The site addressed here, on the E3 SUMO-protein ligase NSE2 of placental mammals, poses a mixed chemical problem. It combines a helix rich in arginine and lysine with loops that offer hydrophobic side chains and backbone hydrogen-bonding groups. A binder, here a 115-residue nanobody, must fit both surfaces and compensate for the water it displaces from their polar atoms.

Target sequence: MIVTQSQTNFICPITQLEMKKPVKNKVCGHTYEEEAIVRMIESKHRRRKKACCPKIGCSHTDVKMSDLVQDEALRRAIESHNKKRNRHSE

Starting nanobody: QVQLQESGGGLVQAGGSLRLSCAVSGIDFSDSILYWYRQAPGKQRELVAIIFDDGSTLYADSAKGRFTISRDNTKNTVYLQMDNLKPEDTAVYYCNAFSDKNNYWGQGTQVTVSS

The two are predicted to dock like this:
Amino acid sequence: MIVTQSQTNFICPITQLEMKKPVKNKVCGHTYEEEAIVRMIESKHRRRKKACCPKIGCSHTDVKMSDLVQDEALRRAIESHNKKRNRHSE
Amino acid sequence: QVQLQESGGGLVQAGGSLRLSCAVSGIDFSDSILYWYRQAPGKQRELVAIIFDDGSTLYADSAKGRFTISRDNTKNTVYLQMDNLKPEDTAVYYCNAFSDKNNYWGQGTQVTVSS
């Protein structure tokens, strides 16, 4: 019944949807959907702006592509959670 | 006060088209990321499309090739052109603006596609 910390960490702050390919920012430790954060960074850079970390409460103001790493453990945790939900309909 | 007002919904036959609009006030629209979501009765809300502040876009698989998101920064308005509509597109459509780490939601507009 209770939603754990790990389940709330499954939601991308940009898309408001569960992540499929999570990436972690090595500077602030927050995670995002890869395509969303990449697009956000590119969009801000095309407008000559810095991309602030989209996580509420985070003070990191210069998210860079080089700071993003694949979060394989989180991806597996999300995939495992989804298998349980999909089996519910069976 | 942040306000998002959707319009353009209605009843349309399968194969038809609709254009949704969402007028936004109370935020810096040109710096915002804009979204369309939809929710059919008894189903979870799902993403339809995203348009970023530079105009680049991202679509859900269900929308690709049929729907086009666009924005007009001079009118503070985001649009969703929906073509070749199918009964499974029937839902309440919501616009959303992501600005300054917050998401703001409209109240939704009903789209009903009859066979």

All structures and outcomes here are computed predictions, not measurements, and real binding may differ. Residues are numbered sequentially along each chain, not by an antibody scheme. Each variant makes one substitution in the parent sequence, meaning the best nanobody so far, and is compared with it.

## Lys101Trp

Binder Lys101, in CDR3, hydrogen-bonds to the backbone of target Cys53 and Cys58. Does Lys101Trp make the binder stick better?

Result: No, predicted binding is worse, so lysine stays. Tryptophan packs against target Cys52, Pro54 and Ile56 and keeps the bond to Cys53, but loses the one to Cys58. Binder Asp31, Ile33 and Thr57 also lose contacts with the target helix. A bulky ring probably fits this loop less well than a flexible, amine-tipped chain.

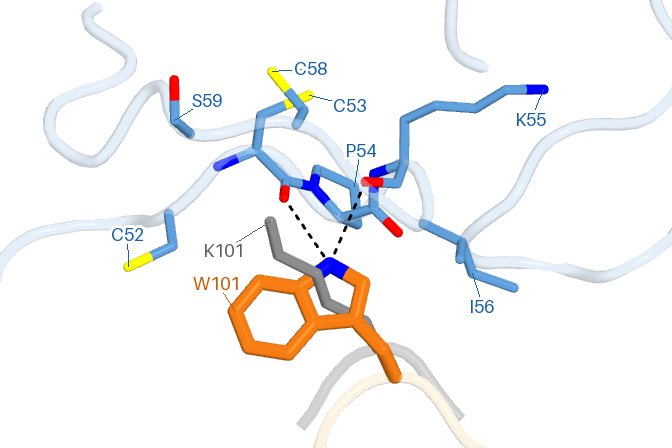
Lys101Trp beside target Cys52, Cys53, Pro54, Ile56 and Cys58, with the old side chain gray, the new one orange and target residues blue. Here and below, any dashes link polar atoms that lie close in one sampled model; the text goes by what most predictions agree on, which may be fewer bonds.

## Asp54Thr

Binder Asp54, in CDR2, forms a salt bridge with target Arg46 and lies against Ser43, making backbone and side-chain hydrogen bonds to it. Is the effect of Asp54Thr on affinity positive, negative or null?

Result: Negative, in the prediction, and the variant is dropped. Threonine still touches target Ser43, but the hydrogen bonds and salt bridge are gone. Those losses need not be the cause: threonine branches close to the backbone, and that shape may sit awkwardly against the helix.

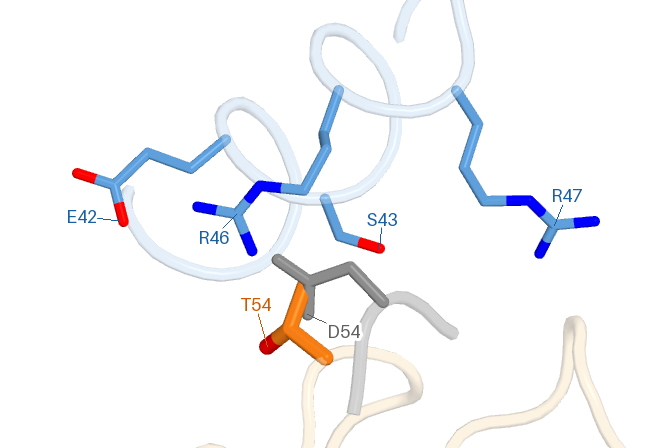
Asp54Thr with target Glu42, Ser43, Arg46 and Arg47.

## Ser56Gly

Binder Ser56, in CDR2, only grazes target Arg46. Is the Ser56Gly variant expected to keep, gain or lose binding?

Result: It is expected to keep about the same binding, and the parent sequence stands. Glycine makes only a glancing contact, with target Arg39. The serine hydroxyl apparently contributes little at this edge of the interface.

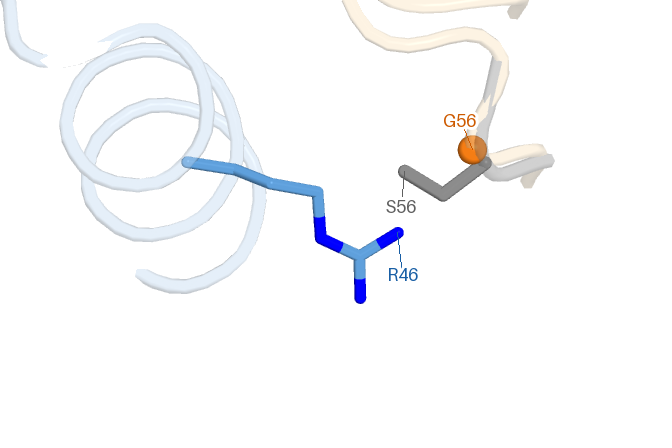
Ser56Gly near target Arg46.

## Lys101Tyr

Binder Lys101 still reaches the target backbone at Cys53 and Cys58. How would you characterise the effect of Lys101Tyr?

Result: Unfavourable: modelled binding suffers, and lysine is retained. Tyrosine makes neither hydrogen bond and merely brushes target Cys52, Cys53, Ile56 and Cys58. Both aromatic replacements fall short, suggesting that this loop prefers a slender, positively charged donor that can reach its backbone carbonyls.

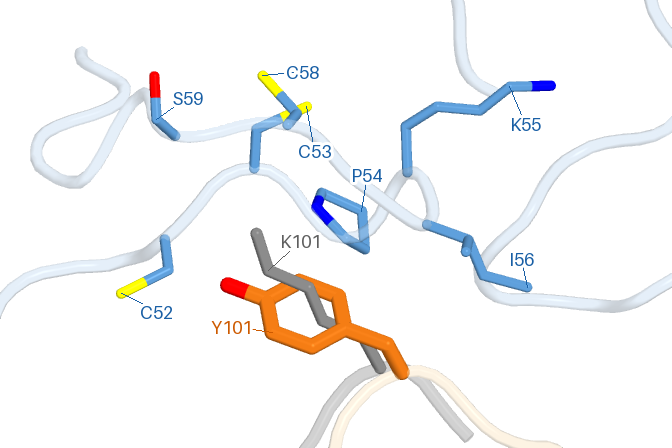
Lys101Tyr with target Cys52, Cys53, Ile56 and Cys58.

## Asp54Ala

Binder Asp54 holds its hydrogen bonds to target Ser43 and its salt bridge to Arg46. If we introduce Asp54Ala, does binding go down?

Result: No, predicted binding goes up, and this variant becomes the parent sequence. Alanine keeps the backbone hydrogen bond to target Ser43 and nestles against Ser43, Arg46 and Arg47. The salt bridge is therefore dispensable. A methyl group may fit against the arginines' hydrocarbon stems without the cost of stripping water from a carboxylate.

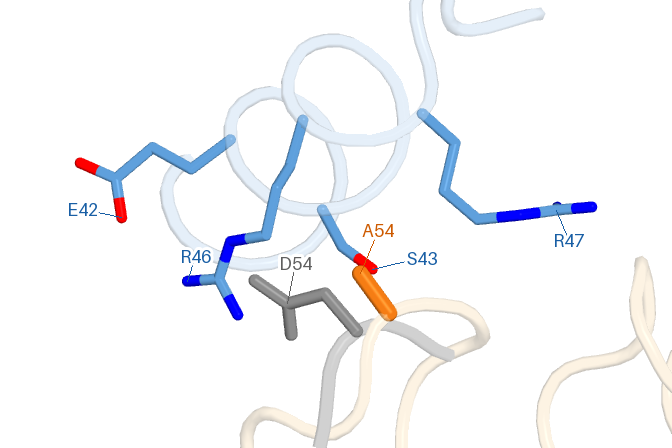
Asp54Ala beside target Ser43, Arg46 and Arg47.

## Phe52Tyr

Binder Phe52, in CDR2, rests against target Ile14, Arg39, Met40 and Ser43. Does the Phe52Tyr variant bind less well than the parent sequence?

Result: No, it is predicted to bind about as well, and phenylalanine stays. Tyrosine preserves the packing with target Arg39, Met40 and Ser43, loses Ile14 and adds a hydrogen bond to the Ala36 backbone. The new bond may simply repay the cost of burying a hydroxyl.

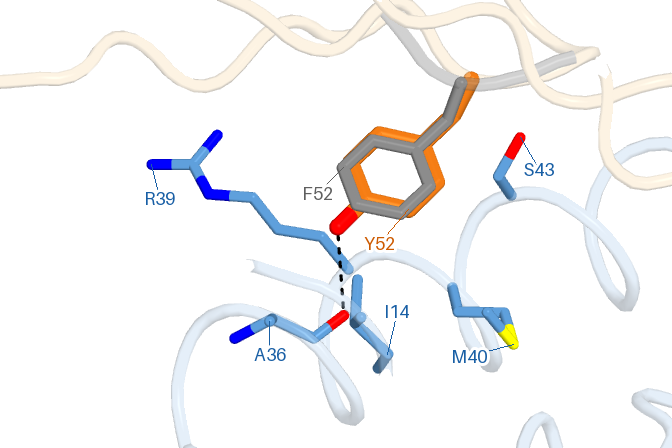
Phe52Tyr among target Ile14, Ala36, Arg39, Met40 and Ser43.

## Tyr35Ser

Binder Tyr35, in CDR1, lies against target Ile14 and hydrogen-bonds to its backbone. Does Tyr35Ser make the binder stick better?

Result: Yes, computed binding improves, and Ser35 joins Ala54 in the parent sequence. Serine has no consistent contact with the target, so the contacts do not explain the gain. Removing the ring might give neighbouring side chains room to settle.

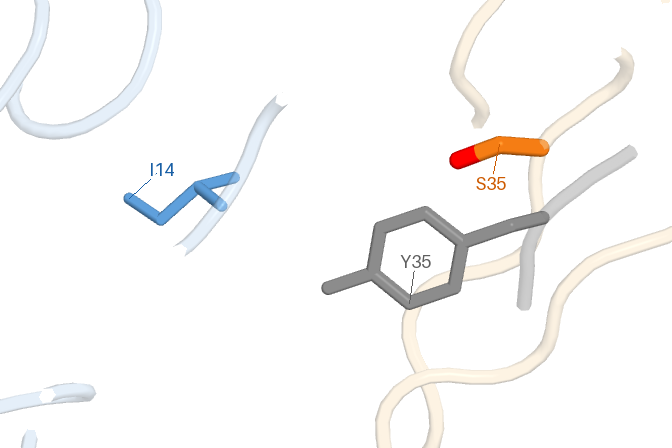
Tyr35Ser near target Ile14.

## Asn103His

In the current parent sequence, binder Asn103 of CDR3 leans on target Gln16. Is the effect of Asn103His on affinity positive, negative or null?

Result: Positive, as modelled, and His103 is carried forward. Histidine keeps the packing and hydrogen-bonds to both target Gln16 and the Pro13 backbone. Binder Tyr37 trades packing for a hydrogen bond with target Gln16, while binder Phe52 and Lys101 gain contact with target Ala36 and Pro54, respectively. A ring with two nitrogens may be well shaped to link the two polar partners and steady this loop.

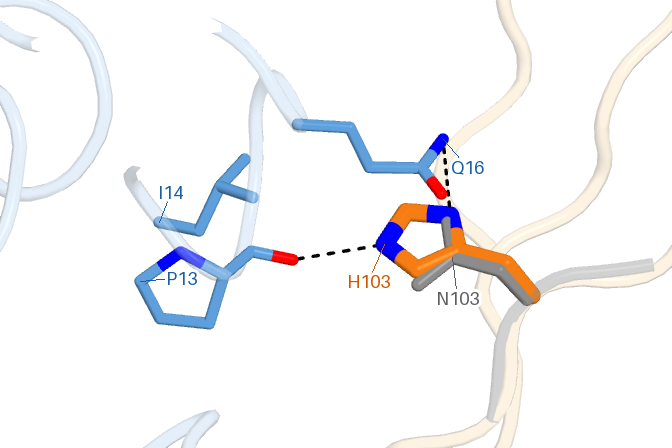
Asn103His with target Pro13, Ile14 and Gln16.

## Phe98Leu

Binder Phe98, in CDR3, sits against target Pro54. Should the Phe98Leu variant keep, gain or lose binding?

Result: It is predicted to keep it, and the parent sequence is unchanged. Leucine contacts target Ile14 instead of Pro54. One hydrophobic contact seems to stand in for the other.

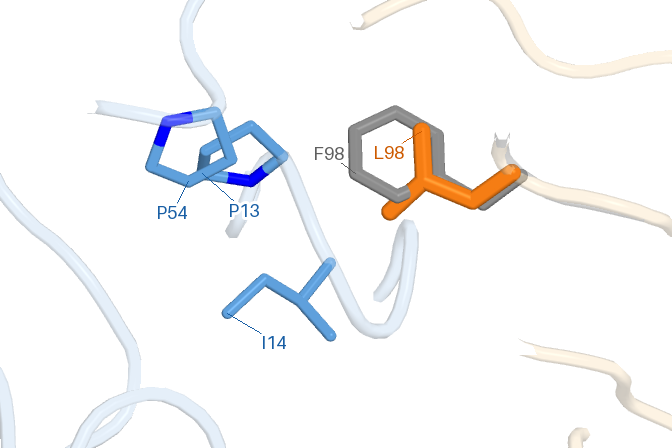
Phe98Leu with target Pro13, Ile14 and Pro54.

## Asp53Ser

Binder Asp53, in CDR2, hydrogen-bonds to target Ser43, forms salt bridges with Lys44 and Arg47, and packs against all three. How would you characterise the effect of Asp53Ser?

Result: Neutral: predicted binding is essentially unaltered, and aspartate stays. Serine only skims those three residues, and binder Ala54 loses contact with target Arg47. Charge pairs at a protein surface compete with water, which may explain why their loss costs so little.

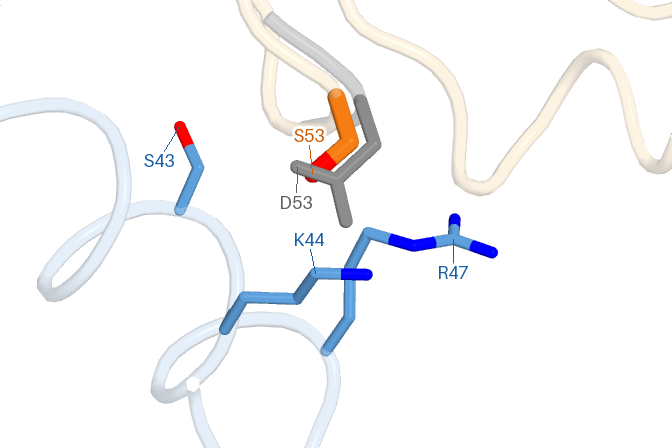
Asp53Ser beside target Ser43, Lys44 and Arg47.

## His103Ile

Binder His103 hydrogen-bonds to target Gln16 and the backbone of Pro13. If we introduce His103Ile, does binding go down?

Result: Yes, predicted binding drops sharply, so histidine is kept. Isoleucine loses both bonds and touches target Ile56 instead. The contacts that binder Tyr37, Phe52 and Lys101 gained with histidine also vanish, and new packing against target Ile14, Thr15 and Gln16 does not compensate. The likely problem is that a hydrocarbon side chain cannot satisfy the polar groups here.

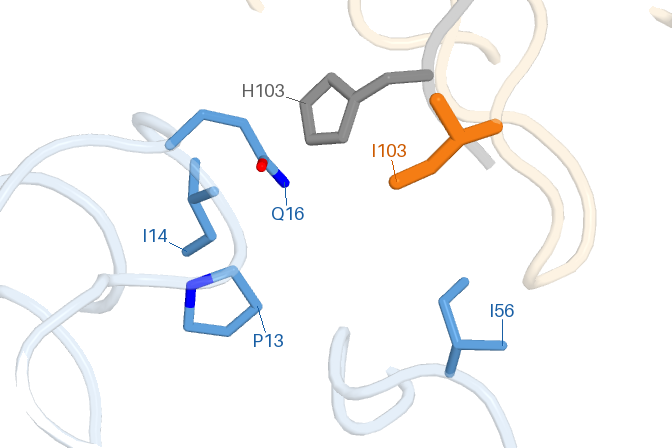
His103Ile with target Pro13, Ile14, Gln16 and Ile56.

## Ser30Ala

Binder Ser30, in CDR1, hydrogen-bonds through its backbone to target Arg47. Does the Ser30Ala variant bind less well than the parent sequence?

Result: No, modelled binding is about equal, and serine remains. Alanine makes the same backbone bond, which is probably why the hydroxyl is not missed.

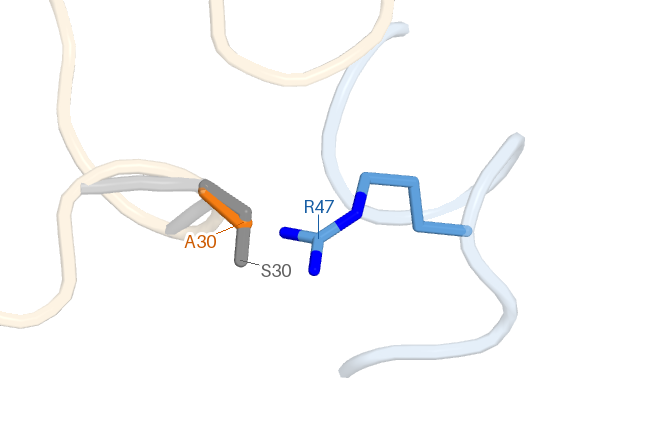
Ser30Ala near target Arg47.

## Ala54Thr

Binder Ala54 fits against target Ser43, Arg46 and Arg47, with a backbone hydrogen bond to Ser43. Does Ala54Thr make the binder stick better?

Result: No, it makes predicted binding worse, and alanine stays. Threonine keeps these contacts and even adds a hydrogen bond to target Ser43. However, binder Ser30 and Asp53 lose their backbone bonds to the helix, and binder Phe52 loses target Ala36. Threonine now trails both aspartate and alanine, suggesting that its branched shape disturbs the surrounding fit.

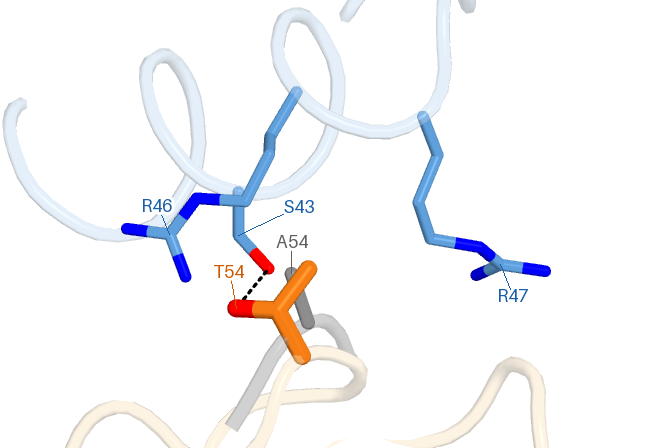
Ala54Thr beside target Ser43, Arg46 and Arg47.

## Asp53Gln

Binder Asp53 pairs its charge with target Lys44 and Arg47 and hydrogen-bonds to Ser43. Is the effect of Asp53Gln on affinity positive, negative or null?

Result: Roughly null, as computed, and the substitution is not adopted. Glutamine retains only packing against target Ser43. Binder Asp31 and Ala54 lose contacts with the helix, while binder Ser56 gains one with target Arg39. Again the negative charge appears to bring little net benefit.

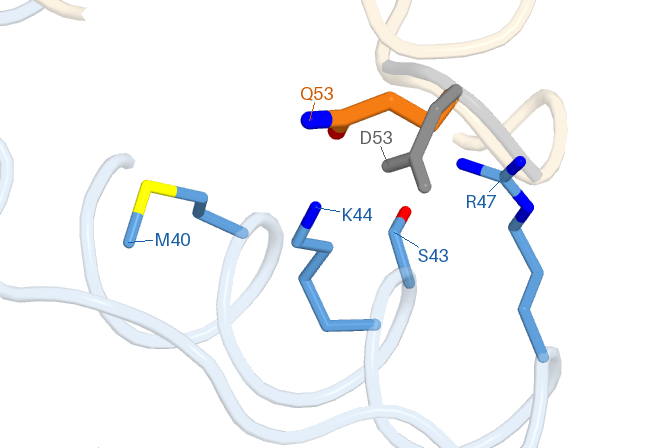
Asp53Gln with target Met40, Ser43, Lys44 and Arg47.

## His103Gly

Binder His103 lies against target Gln16 and links it to the Pro13 backbone through hydrogen bonds. Is the His103Gly variant expected to keep, gain or lose binding?

Result: It is expected to lose a great deal, and histidine is retained. Glycine makes no lasting contact with the target. Since deleting the side chain and making it hydrophobic are both very costly, histidine's precisely placed hydrogen bonds are probably what matters.

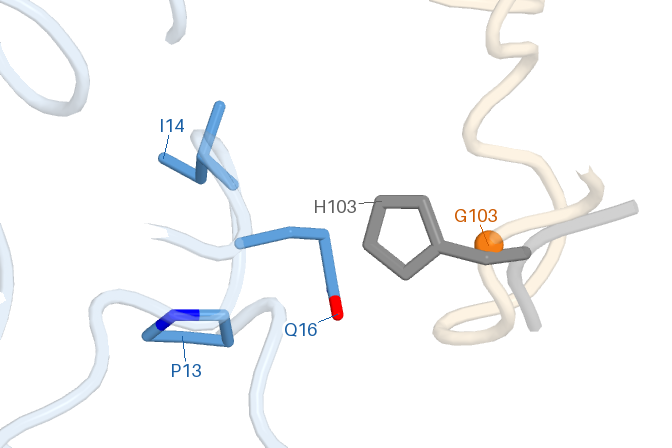
His103Gly near target Pro13, Ile14 and Gln16.

## Asp53Tyr

Binder Asp53 engages target Ser43 through hydrogen bonds, and Lys44 and Arg47 through salt bridges. How would you characterise the effect of Asp53Tyr?

Result: Neutral: predicted binding hardly moves, and the parent sequence stands. Tyrosine gives up the salt bridges, keeps the backbone bond to target Ser43 and lies along Met40, Ser43 and Lys44. As with glutamine, binder Asp31 and Ala54 lose contacts with the helix. This position seems to have room for very different side chains.

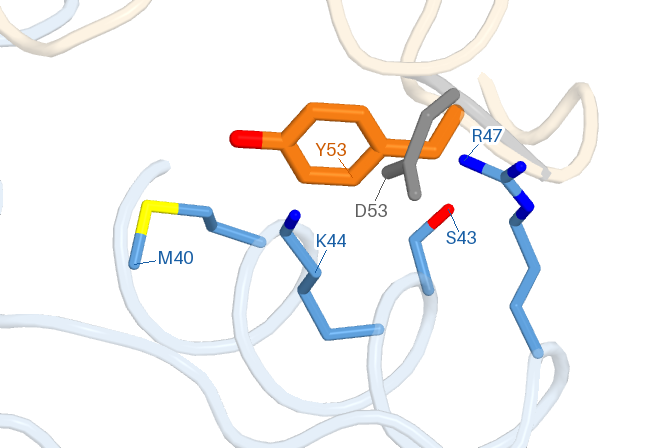
Asp53Tyr with target Met40, Ser43, Lys44 and Arg47.

## What this target wants

The best design overall carries Tyr35Ser, Asp54Ala and Asn103His. It is predicted to bind far better than the starting nanobody, with a confidently modelled interface.

Final sequence: QVQLQESGGGLVQAGGSLRLSCAVSGIDFSDSILSWYRQAPGKQRELVAIIFDAGSTLYADSAKGRFTISRDNTKNTVYLQMDNLKPEDTAVYYCNAFSDKNHYWGQGTQVTVSS

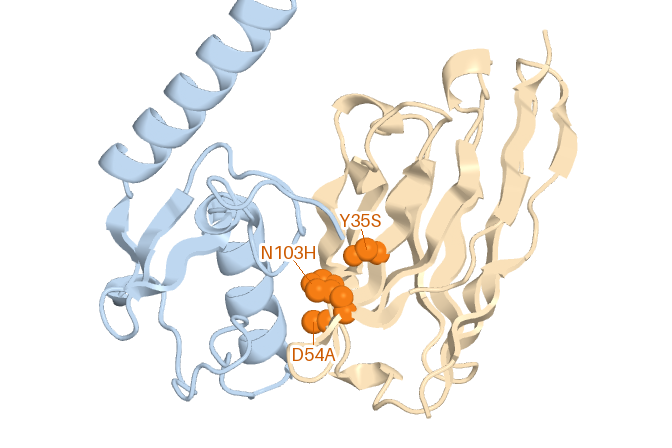
The whole final complex, with the target pale blue, the binder pale orange and the side chains that differ from the start as orange spheres.

Against the target's loops, the predictions favour well-placed polar side chains in CDR3. Binder His103 bonds to target Pro13 and Gln16, and binder Lys101 reaches the backbone of target Cys53 and Cys58. Binder position 98 accepts either phenylalanine or leucine, and position 35 does better with serine than tyrosine despite losing its contacts. Framework residues Tyr37 and Leu47 of the binder also meet this surface, though their importance is untested.

Against the helix, the predictions favour a small, unbranched alanine at binder position 54, while phenylalanine and tyrosine serve about equally at 52. The helix's positive charge does not demand an acid at binder position 53, where serine, glutamine and tyrosine do about as well. The salt bridges of binder Asp31 are untested, and the binder's serine hydroxyls at 30 and 56 appear dispensable.

The binder substitutions that the predictions most disfavour are isoleucine and glycine at 103, followed by tryptophan or tyrosine at 101 and threonine at 54.